User: The target is a molybdopterin oxidoreductase from Actinomycetes, possibly just one domain: MRIGLLLRDLHHDENALAHHLMVVSERHRADHEVYHLARDLAGWSHQHVRALAEAGPAYGADLDAVAKGEISAVAKMRERASELAGRHGQGELALLRDLRKVCTDATGVLTDWEMLAQGAQALDDQDLLRLAATCRPDTLRQVRWARAMLKEASPQILLA
The starting design is a 64-residue minibinder: MSILDKVFLEVYEKHGGNGDPKELAKAFKKDMKKKAKQLDGEDAELLDFRAQRFERYFEEDYLA

The two are predicted to dock like this:
Amino acid sequence: MRIGLLLRDLHHDENALAHHLMVVSERHRADHEVYHLARDLAGWSHQHVRALAEAGPAYGADLDAVAKGEISAVAKMRERASELAGRHGQGELALLRDLRKVCTDATGVLTDWEMLAQGAQALDDQDLLRLAATCRPDTLRQVRWARAMLKEASPQILLA
Amino acid sequence: MSILDKVFLEVYEKHGGNGDPKELAKAFKKDMKKKAKQLDGEDAELLDFRAQRFERYFEEDYLA
Repeated sequence: MRIGLLLRDLHHDENALAHHLMVVSERHRADHEVYHLARDLAGWSHQHVRALAEAGPAYGADLDAVAKGEISAVAKMRERASELAGRHGQGELALLRDLRKVCTDATGVLTDWEMLAQGAQALDDQDLLRLAATCRPDTLRQVRWARAMLKEASPQILLA
Repeated sequence: MSILDKVFLEVYEKHGGNGDPKELAKAFKKDMKKKAKQLDGEDAELLDFRAQRFERYFEEDYLA
């Protein structure tokens, strides 16, 4: 069944989203909301990665429950984000670009959860339906947060 | 400065710049709920979420 392919795509994309959220958090340490909330939202994607790894075997997908390079990746991201944030006045534009990428990446993940739910309904698969119903609201909140931050930040930064 | 920062600063200044952290948090939450009521459902819910998290993170970072 091709559902296993979708679970692999979701697993990959949730990992990538979590990684990007951690980078955004470290790059914008001076922004209290971005620093903390992006880390919390990344944690939701890590939880989704674990849930996908548990569901995967039933559909022929062998998925890693552990986020790749979590400790080492975080240290690396912190060093990179600090270096980038030290560049001249382009840090504010970087925030817009970072939030735009969060929004687009999370929207892709959201769409994949919606596709999974449709496939699960067609199979009458209650475990997949429950997985999608549990994870989708978190992903929707990630999308909405990024959009709200862009709505506030865009006029302040673009008109500066 | 985000709307959350502006509201917190206004509350902080009203309390003479040195209010009890619990009273500042309570006043901030009250003012943010007022602003959320001026918005429609999804926007209001999101602003409430952001305000709740902002209050917690601020206490964690600055008020211990």
Where do they meet?

Advisor: The binder lies against target helices, mainly through its helix 3. The target offers a hydrophobic patch around L37, L41, W44 and W145, bordered by acidic E33, D40 and E152, basic R141 and R144, and the histidines H32 and H36. Every structure and binding outcome here is computed rather than measured.

User: Do the binder mutations F49→Y, R50→Y and Y57→V compromise binding?

Advisor: Yes, predicted binding falls, and no reliable pose emerges. In helix 3, F49 packs against target L37, W44 and R141, R50 pairs with target E33 and E152, and Y57 hydrogen-bonds to target D40. Losing R50's charge or Y57's reach could explain it. The starting design remains the current lead.

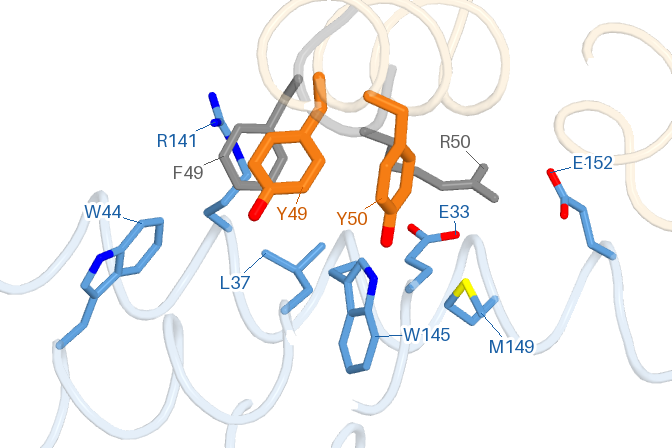
R50→Y and F49→Y overlaid on the earlier pose near target E33, L37 and E152, with old side chains gray, new ones orange and target residues blue. Here and below, any dashes link polar atoms that lie close in one sampled model; the text goes by what most predictions agree on, which may be fewer bonds.

User: Summarise the consequence of Y57→L with E60→R.

Advisor: Reduced predicted binding, with an uncertain pose. Binder E60 only grazes target H36, whereas Y57 rests on target H32, H36, L37 and D40. Leucine lacks both ring and hydroxyl, making it the likelier cause.

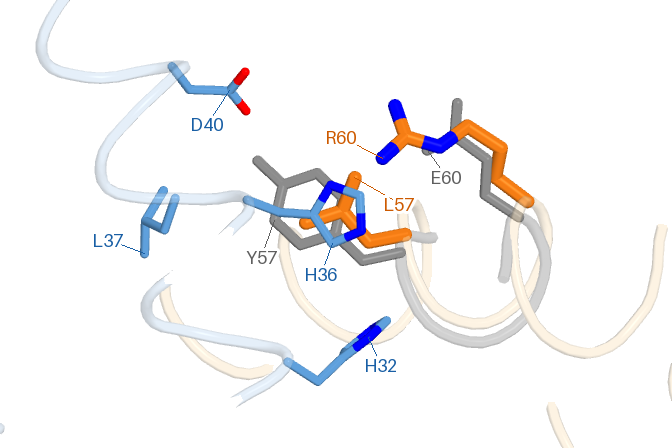
Y57→L and E60→R overlaid on the earlier pose, by target H32, H36 and D40.

User: Is binding preserved, improved or reduced following E45→L, F49→M and Y57→K?

Advisor: Reduced, in the prediction. Binder E45 can no longer form its salt bridge to target R141, and flexible chains replace both packing rings. Without a dependable pose, their effects cannot be separated.

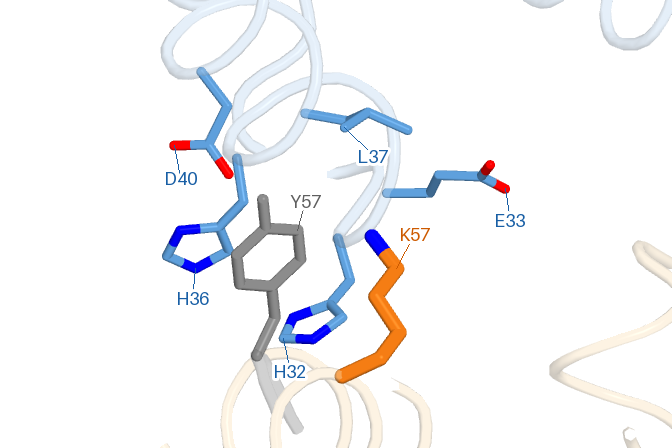
Y57→K overlaid on the earlier pose, by target H32, H36 and D40.

User: Would F49→M, R50→Q and E60→Y bind better or worse than the current lead?

Advisor: Worse, computationally, with no settled placement. Glutamine can hydrogen-bond but lacks the charge binder R50 offers target E33 and E152. Methionine may also cover the hydrophobic patch less well than F49's ring.

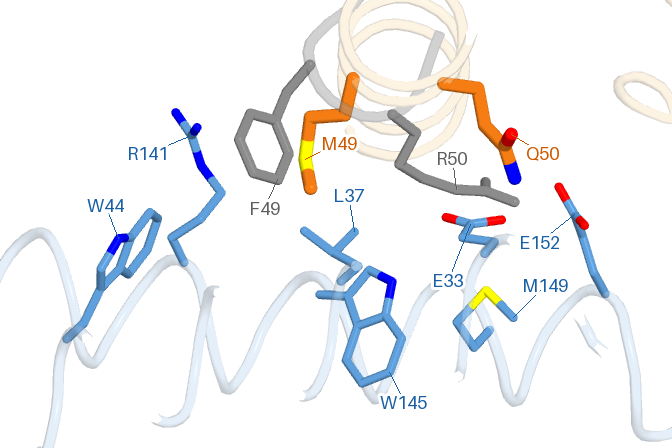
R50→Q and F49→M overlaid on the earlier pose, by target E33, W44 and E152.

User: Do E42→L, E45→R and R50→Q strengthen or weaken the complex?

Advisor: They are predicted to weaken it, leaving the pose unresolved. Each removes a salt-bridging residue, including binder E42, the partner of target R144. Arginine at 45 would also face target R141, plausibly turning attraction into repulsion.

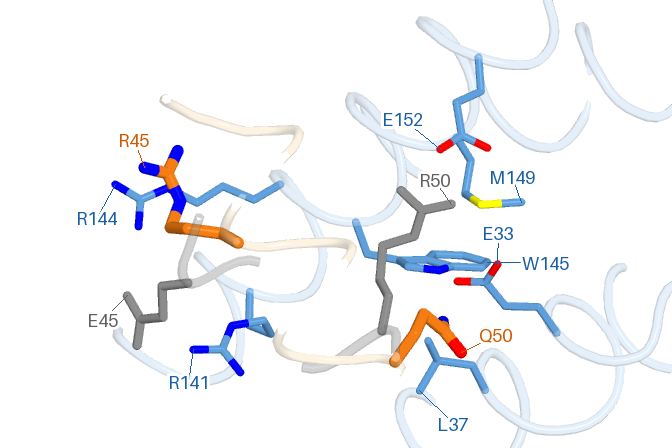
R50→Q and E45→R overlaid on the earlier pose, by target E33, R141 and E152.

User: Suppose L46→Q and Y62→F were introduced. What would happen?

Advisor: Predicted binding weakens, and the pose is unreliable. Binder L46 nestles against target R144, W145 and A148, where a polar amide may be costly to bury. Binder Y62 merely brushes target H32.

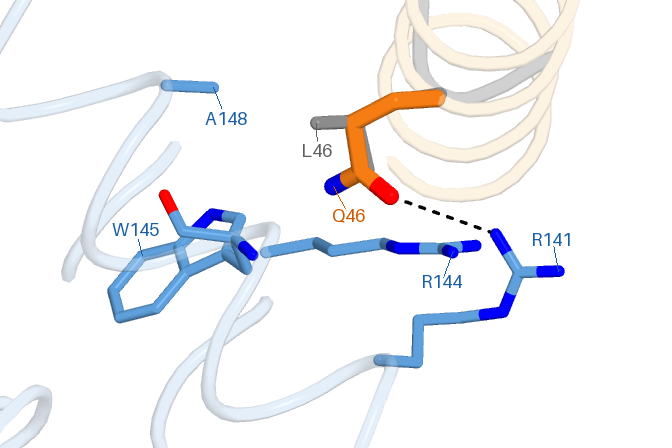
L46→Q beside target R144, W145 and A148.

User: Do I3→P, L46→A and R53→F compromise binding?

Advisor: Yes, in the model, which finds no convincing pose. Alanine shrinks the packing surface at binder 46, phenylalanine cannot keep R53's salt bridge to target D40, and proline may disturb the start of helix 1. Any could contribute.

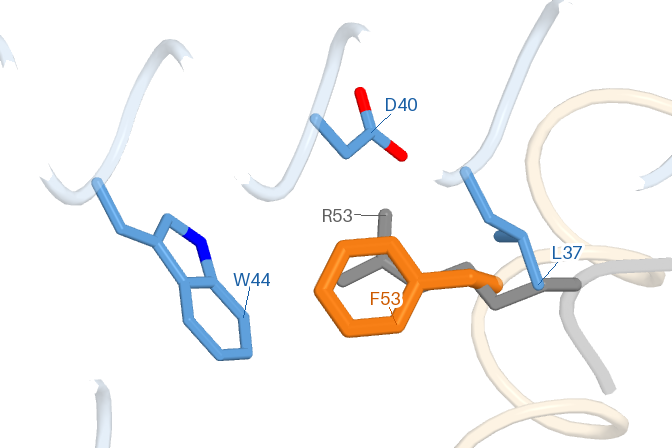
R53→F beside target L37, D40 and W44.

User: Summarise the consequence of F49→W with R53→L.

Advisor: Essentially unaltered predicted binding. The larger ring keeps F49's partners and adds target L41 and W145. Leucine still packs on target L37 but gives up the D40 salt bridge, and binder Y57 loses some packing. Gains and losses may cancel, and the current lead stays.

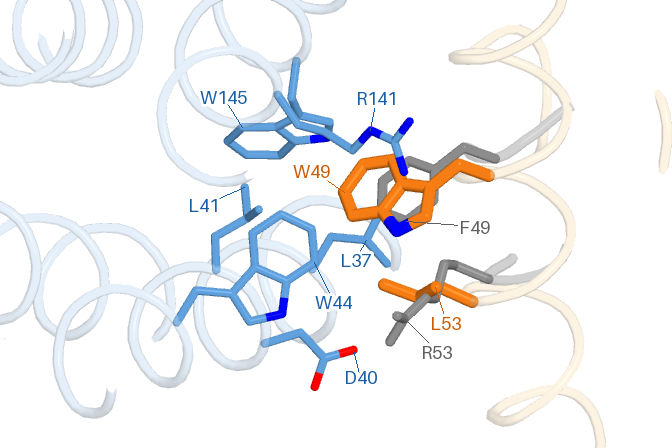
F49→W and R53→L beside target L37, D40, L41 and W145.

User: Is binding preserved, improved or reduced following Y57→L and D61→Y?

Advisor: Predicted binding is reduced, with no trustworthy pose. Binder D61 hydrogen-bonds to target H32 and H36, and bulky tyrosine probably cannot copy that geometry. Leucine at 57 again accompanies a loss, though never alone.

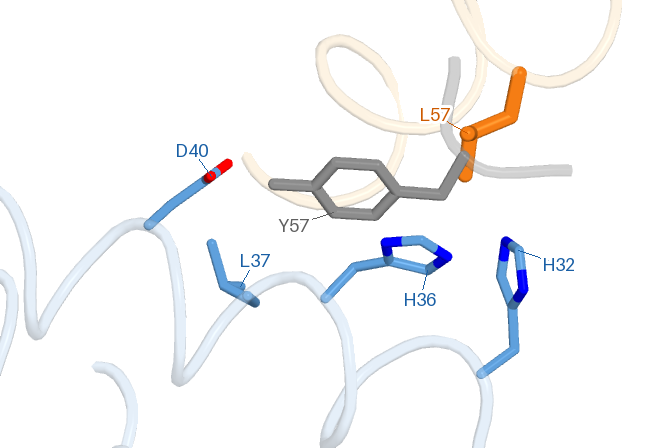
Y57→L overlaid on the earlier pose, by target H32, H36 and D40.

User: Would L9→K, F49→W and R53→M bind better or worse?

Advisor: Far better, by prediction, and this becomes the current lead. Tryptophan again extends to target L41 and W145. Methionine keeps the packing on target L37 without R53's salt bridge, while binder Y57 loses its hydrogen bond to target D40.

Since W49 with L53 only matched the start, the difference lies with M53, K9 or both. Flexible methionine may fit better beside the large ring. K9, in helix 1, makes no lasting target contact, so any effect is presumably indirect.

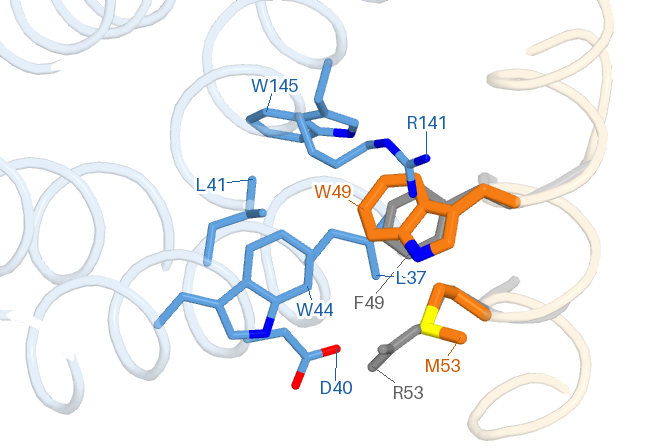
F49→W and R53→M beside target L37, D40, L41 and W145.

User: Do E45→R, R56→D and Y57→W strengthen or weaken the complex?

Advisor: They weaken it greatly in the prediction, and the pose becomes uncertain. In the current lead, binder R56 pairs with target D40, and E45 with target R141. Both reversals would bring like charges together, which may matter more than the larger ring at 57.

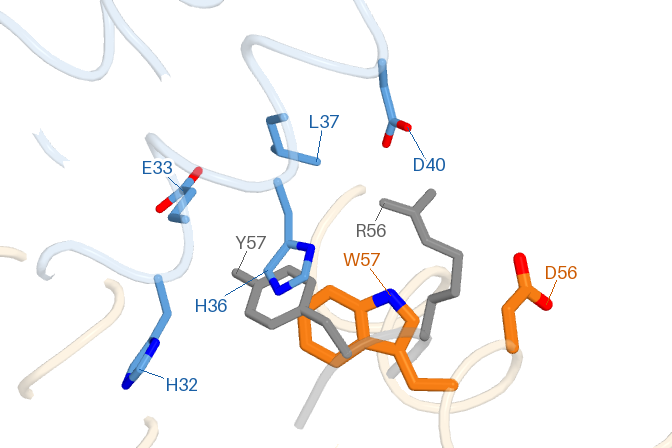
Y57→W and R56→D overlaid on the earlier pose, by target H36 and D40.

User: Suppose L4→I and E60→R were introduced. What then?

Advisor: Little change is predicted, so neither is kept. I4 packs against target E33, which L4 only skims, and R60 gains a hydrogen bond to target H36. Perhaps offsetting this, binder L46 and W49 lose target W145, and R56 loses its salt bridge.

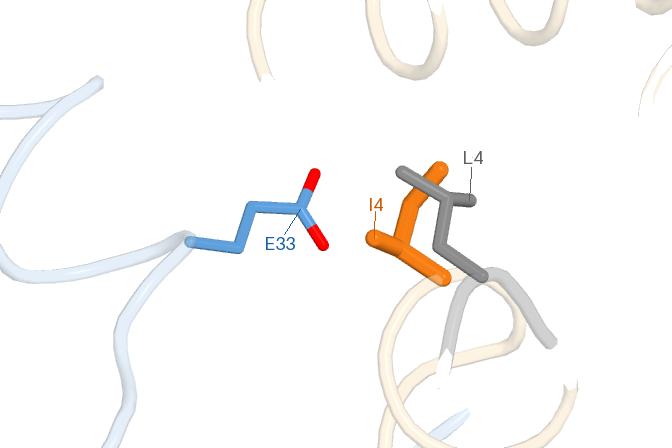
L4→I beside target E33.

User: Do M1→Q, E45→Y and R50→M compromise binding?

Advisor: Yes, severely in the model, with no credible pose. Binder M1 hydrogen-bonds to target Q156 through its backbone, which glutamine could also do. The likelier trouble is removing the charges that face target R141, E33 and E152.

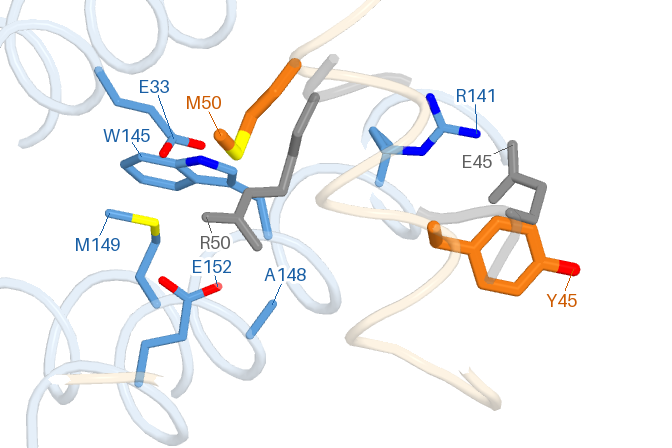
R50→M and E45→Y overlaid on the earlier pose, by target E33, R141 and E152.

User: Summarise the consequence of I3→T, K29→L and M53→L.

Advisor: Reduced predicted binding. T3 replaces packing on target E152 with hydrogen bonds, L53 still touches target L37, and position 29, in helix 2, stays out of steady contact. Elsewhere some packing is gained, but binder Y57 and D61 lose contacts with target H32. Branched leucine may shift helix 3, though the contacts don't settle the cause.

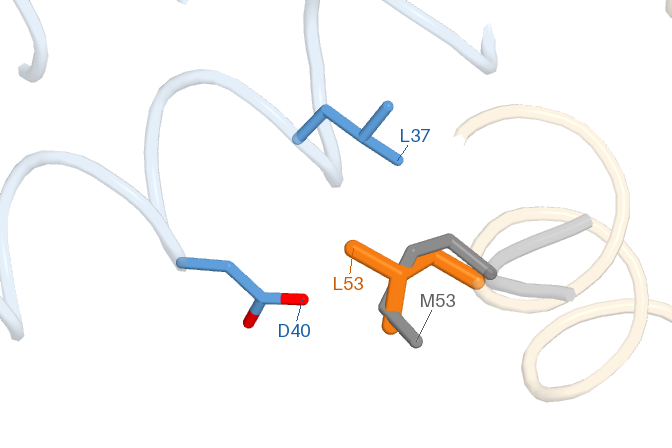
M53→L beside target L37 and D40.

User: Is binding preserved, improved or reduced following W49→F, R50→K and Y62→F?

Advisor: Greatly reduced, the prediction says, with no firm pose. Phenylalanine presumably surrenders W49's extra reach, and Y62, now packed on target H32, loses its hydroxyl. Lysine keeps the charge at 50 but may not span target E33 and E152 as arginine's broad tip does.

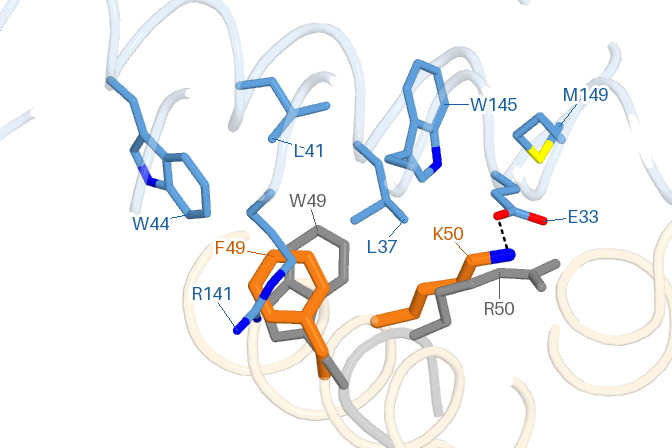
R50→K and W49→F beside target E33, L41 and W145.

User: Would I3→T with L4→I bind better or worse?

Advisor: Better, as modelled, and both carry forward into the current lead. T3 hydrogen-bonds to target E152 through backbone and side chain, and a hydroxyl suits that carboxylate better than isoleucine's hydrocarbon. I4, like L4, scarcely meets target E33. Threonine thus looks the likelier contributor, though neither mutation appears alone.

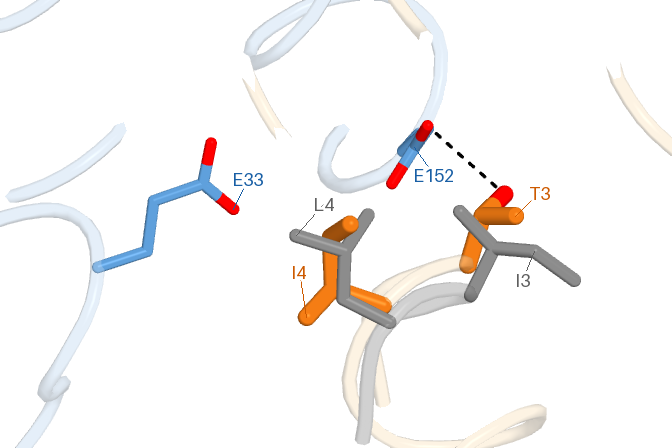
I3→T and L4→I beside target E33 and E152.

User: Do E42→R and D61→Q strengthen or weaken the complex?

Advisor: They weaken the predicted complex sharply, and its pose is doubtful. Arginine at binder 42 would confront target R144 instead of pairing with it. Glutamine, longer and neutral, may not reproduce D61's hydrogen bonds to target H32 and H36.

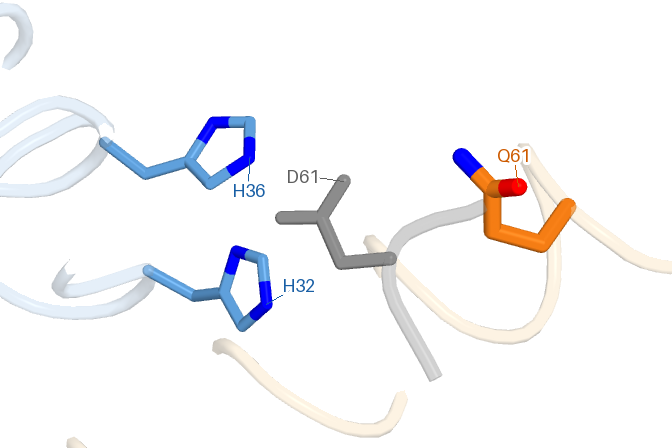
D61→Q overlaid on the earlier pose, by target H32 and H36.

User: Suppose M1→S, Y57→W and E60→R were introduced. What follows?

Advisor: Binding is expected to weaken. S1 loses the backbone bond to target Q156. W57 packs on and hydrogen-bonds to target H36 but abandons H32 and E33. R60 pairs with target D40 while binder R56 lets go. Binder L46 also loses target W145, and W49 loses target L37, suggesting a less snug central fit.

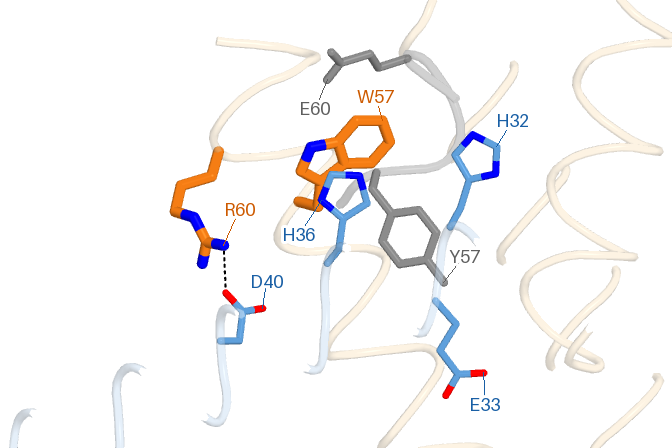
Y57→W and E60→R beside target H32, H36 and D40.

User: Do M53→L and Y57→W compromise binding?

Advisor: Yes, predicted binding drops. L53 packs on target L37 and D40, but W57 again narrows its contacts to target H36. The previous step's losses at binder L46, W49 and R56 recur, hinting that the shared tryptophan displaces helix 3. Binder D5 also sits near like-charged target D31.

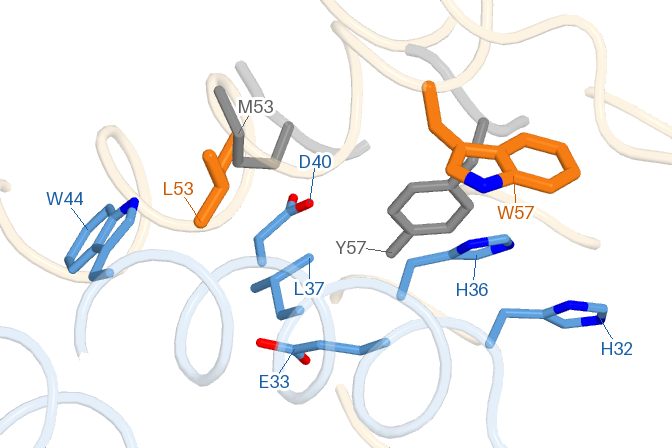
Y57→W and M53→L beside target H36, L37 and D40.

User: Which design is best overall?

Advisor: The one carrying I3→T, L4→I, L9→K, F49→W and R53→M, which has a confidently modelled interface and is predicted to bind far better than the start: MSTIDKVFKEVYEKHGGNGDPKELAKAFKKDMKKKAKQLDGEDAELLDWRAQMFERYFEEDYLA

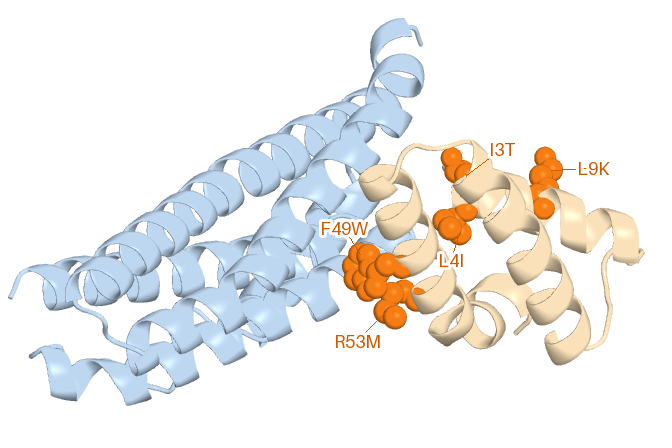
The final complex, target pale blue and binder pale orange, with side chains that differ from the start as orange spheres.

User: What does this target want from a binder?

Advisor: The predictions favor a hydrophobic centre on helix 3: leucine at 46 against target R144 and W145, tryptophan at 49 across L37, L41, W44, R141 and W145, and methionine at 53 on L37.

Around it they favor complementary charges, with binder E42 and E45 facing target R144 and R141, binder R50 between target E33 and E152, and binder R56 opposite target D40. Binder Y57 and D61 hold the target's H32 and H36, while a small hydroxyl side chain at binder 3 suits target E152.

They disfavor removing or reversing those charges, a small or polar residue at 46, leucine in place of M53, and replacing R50, Y57 or D61, even with similar residues. Because the mutations come in groups, each single-position preference remains an inference.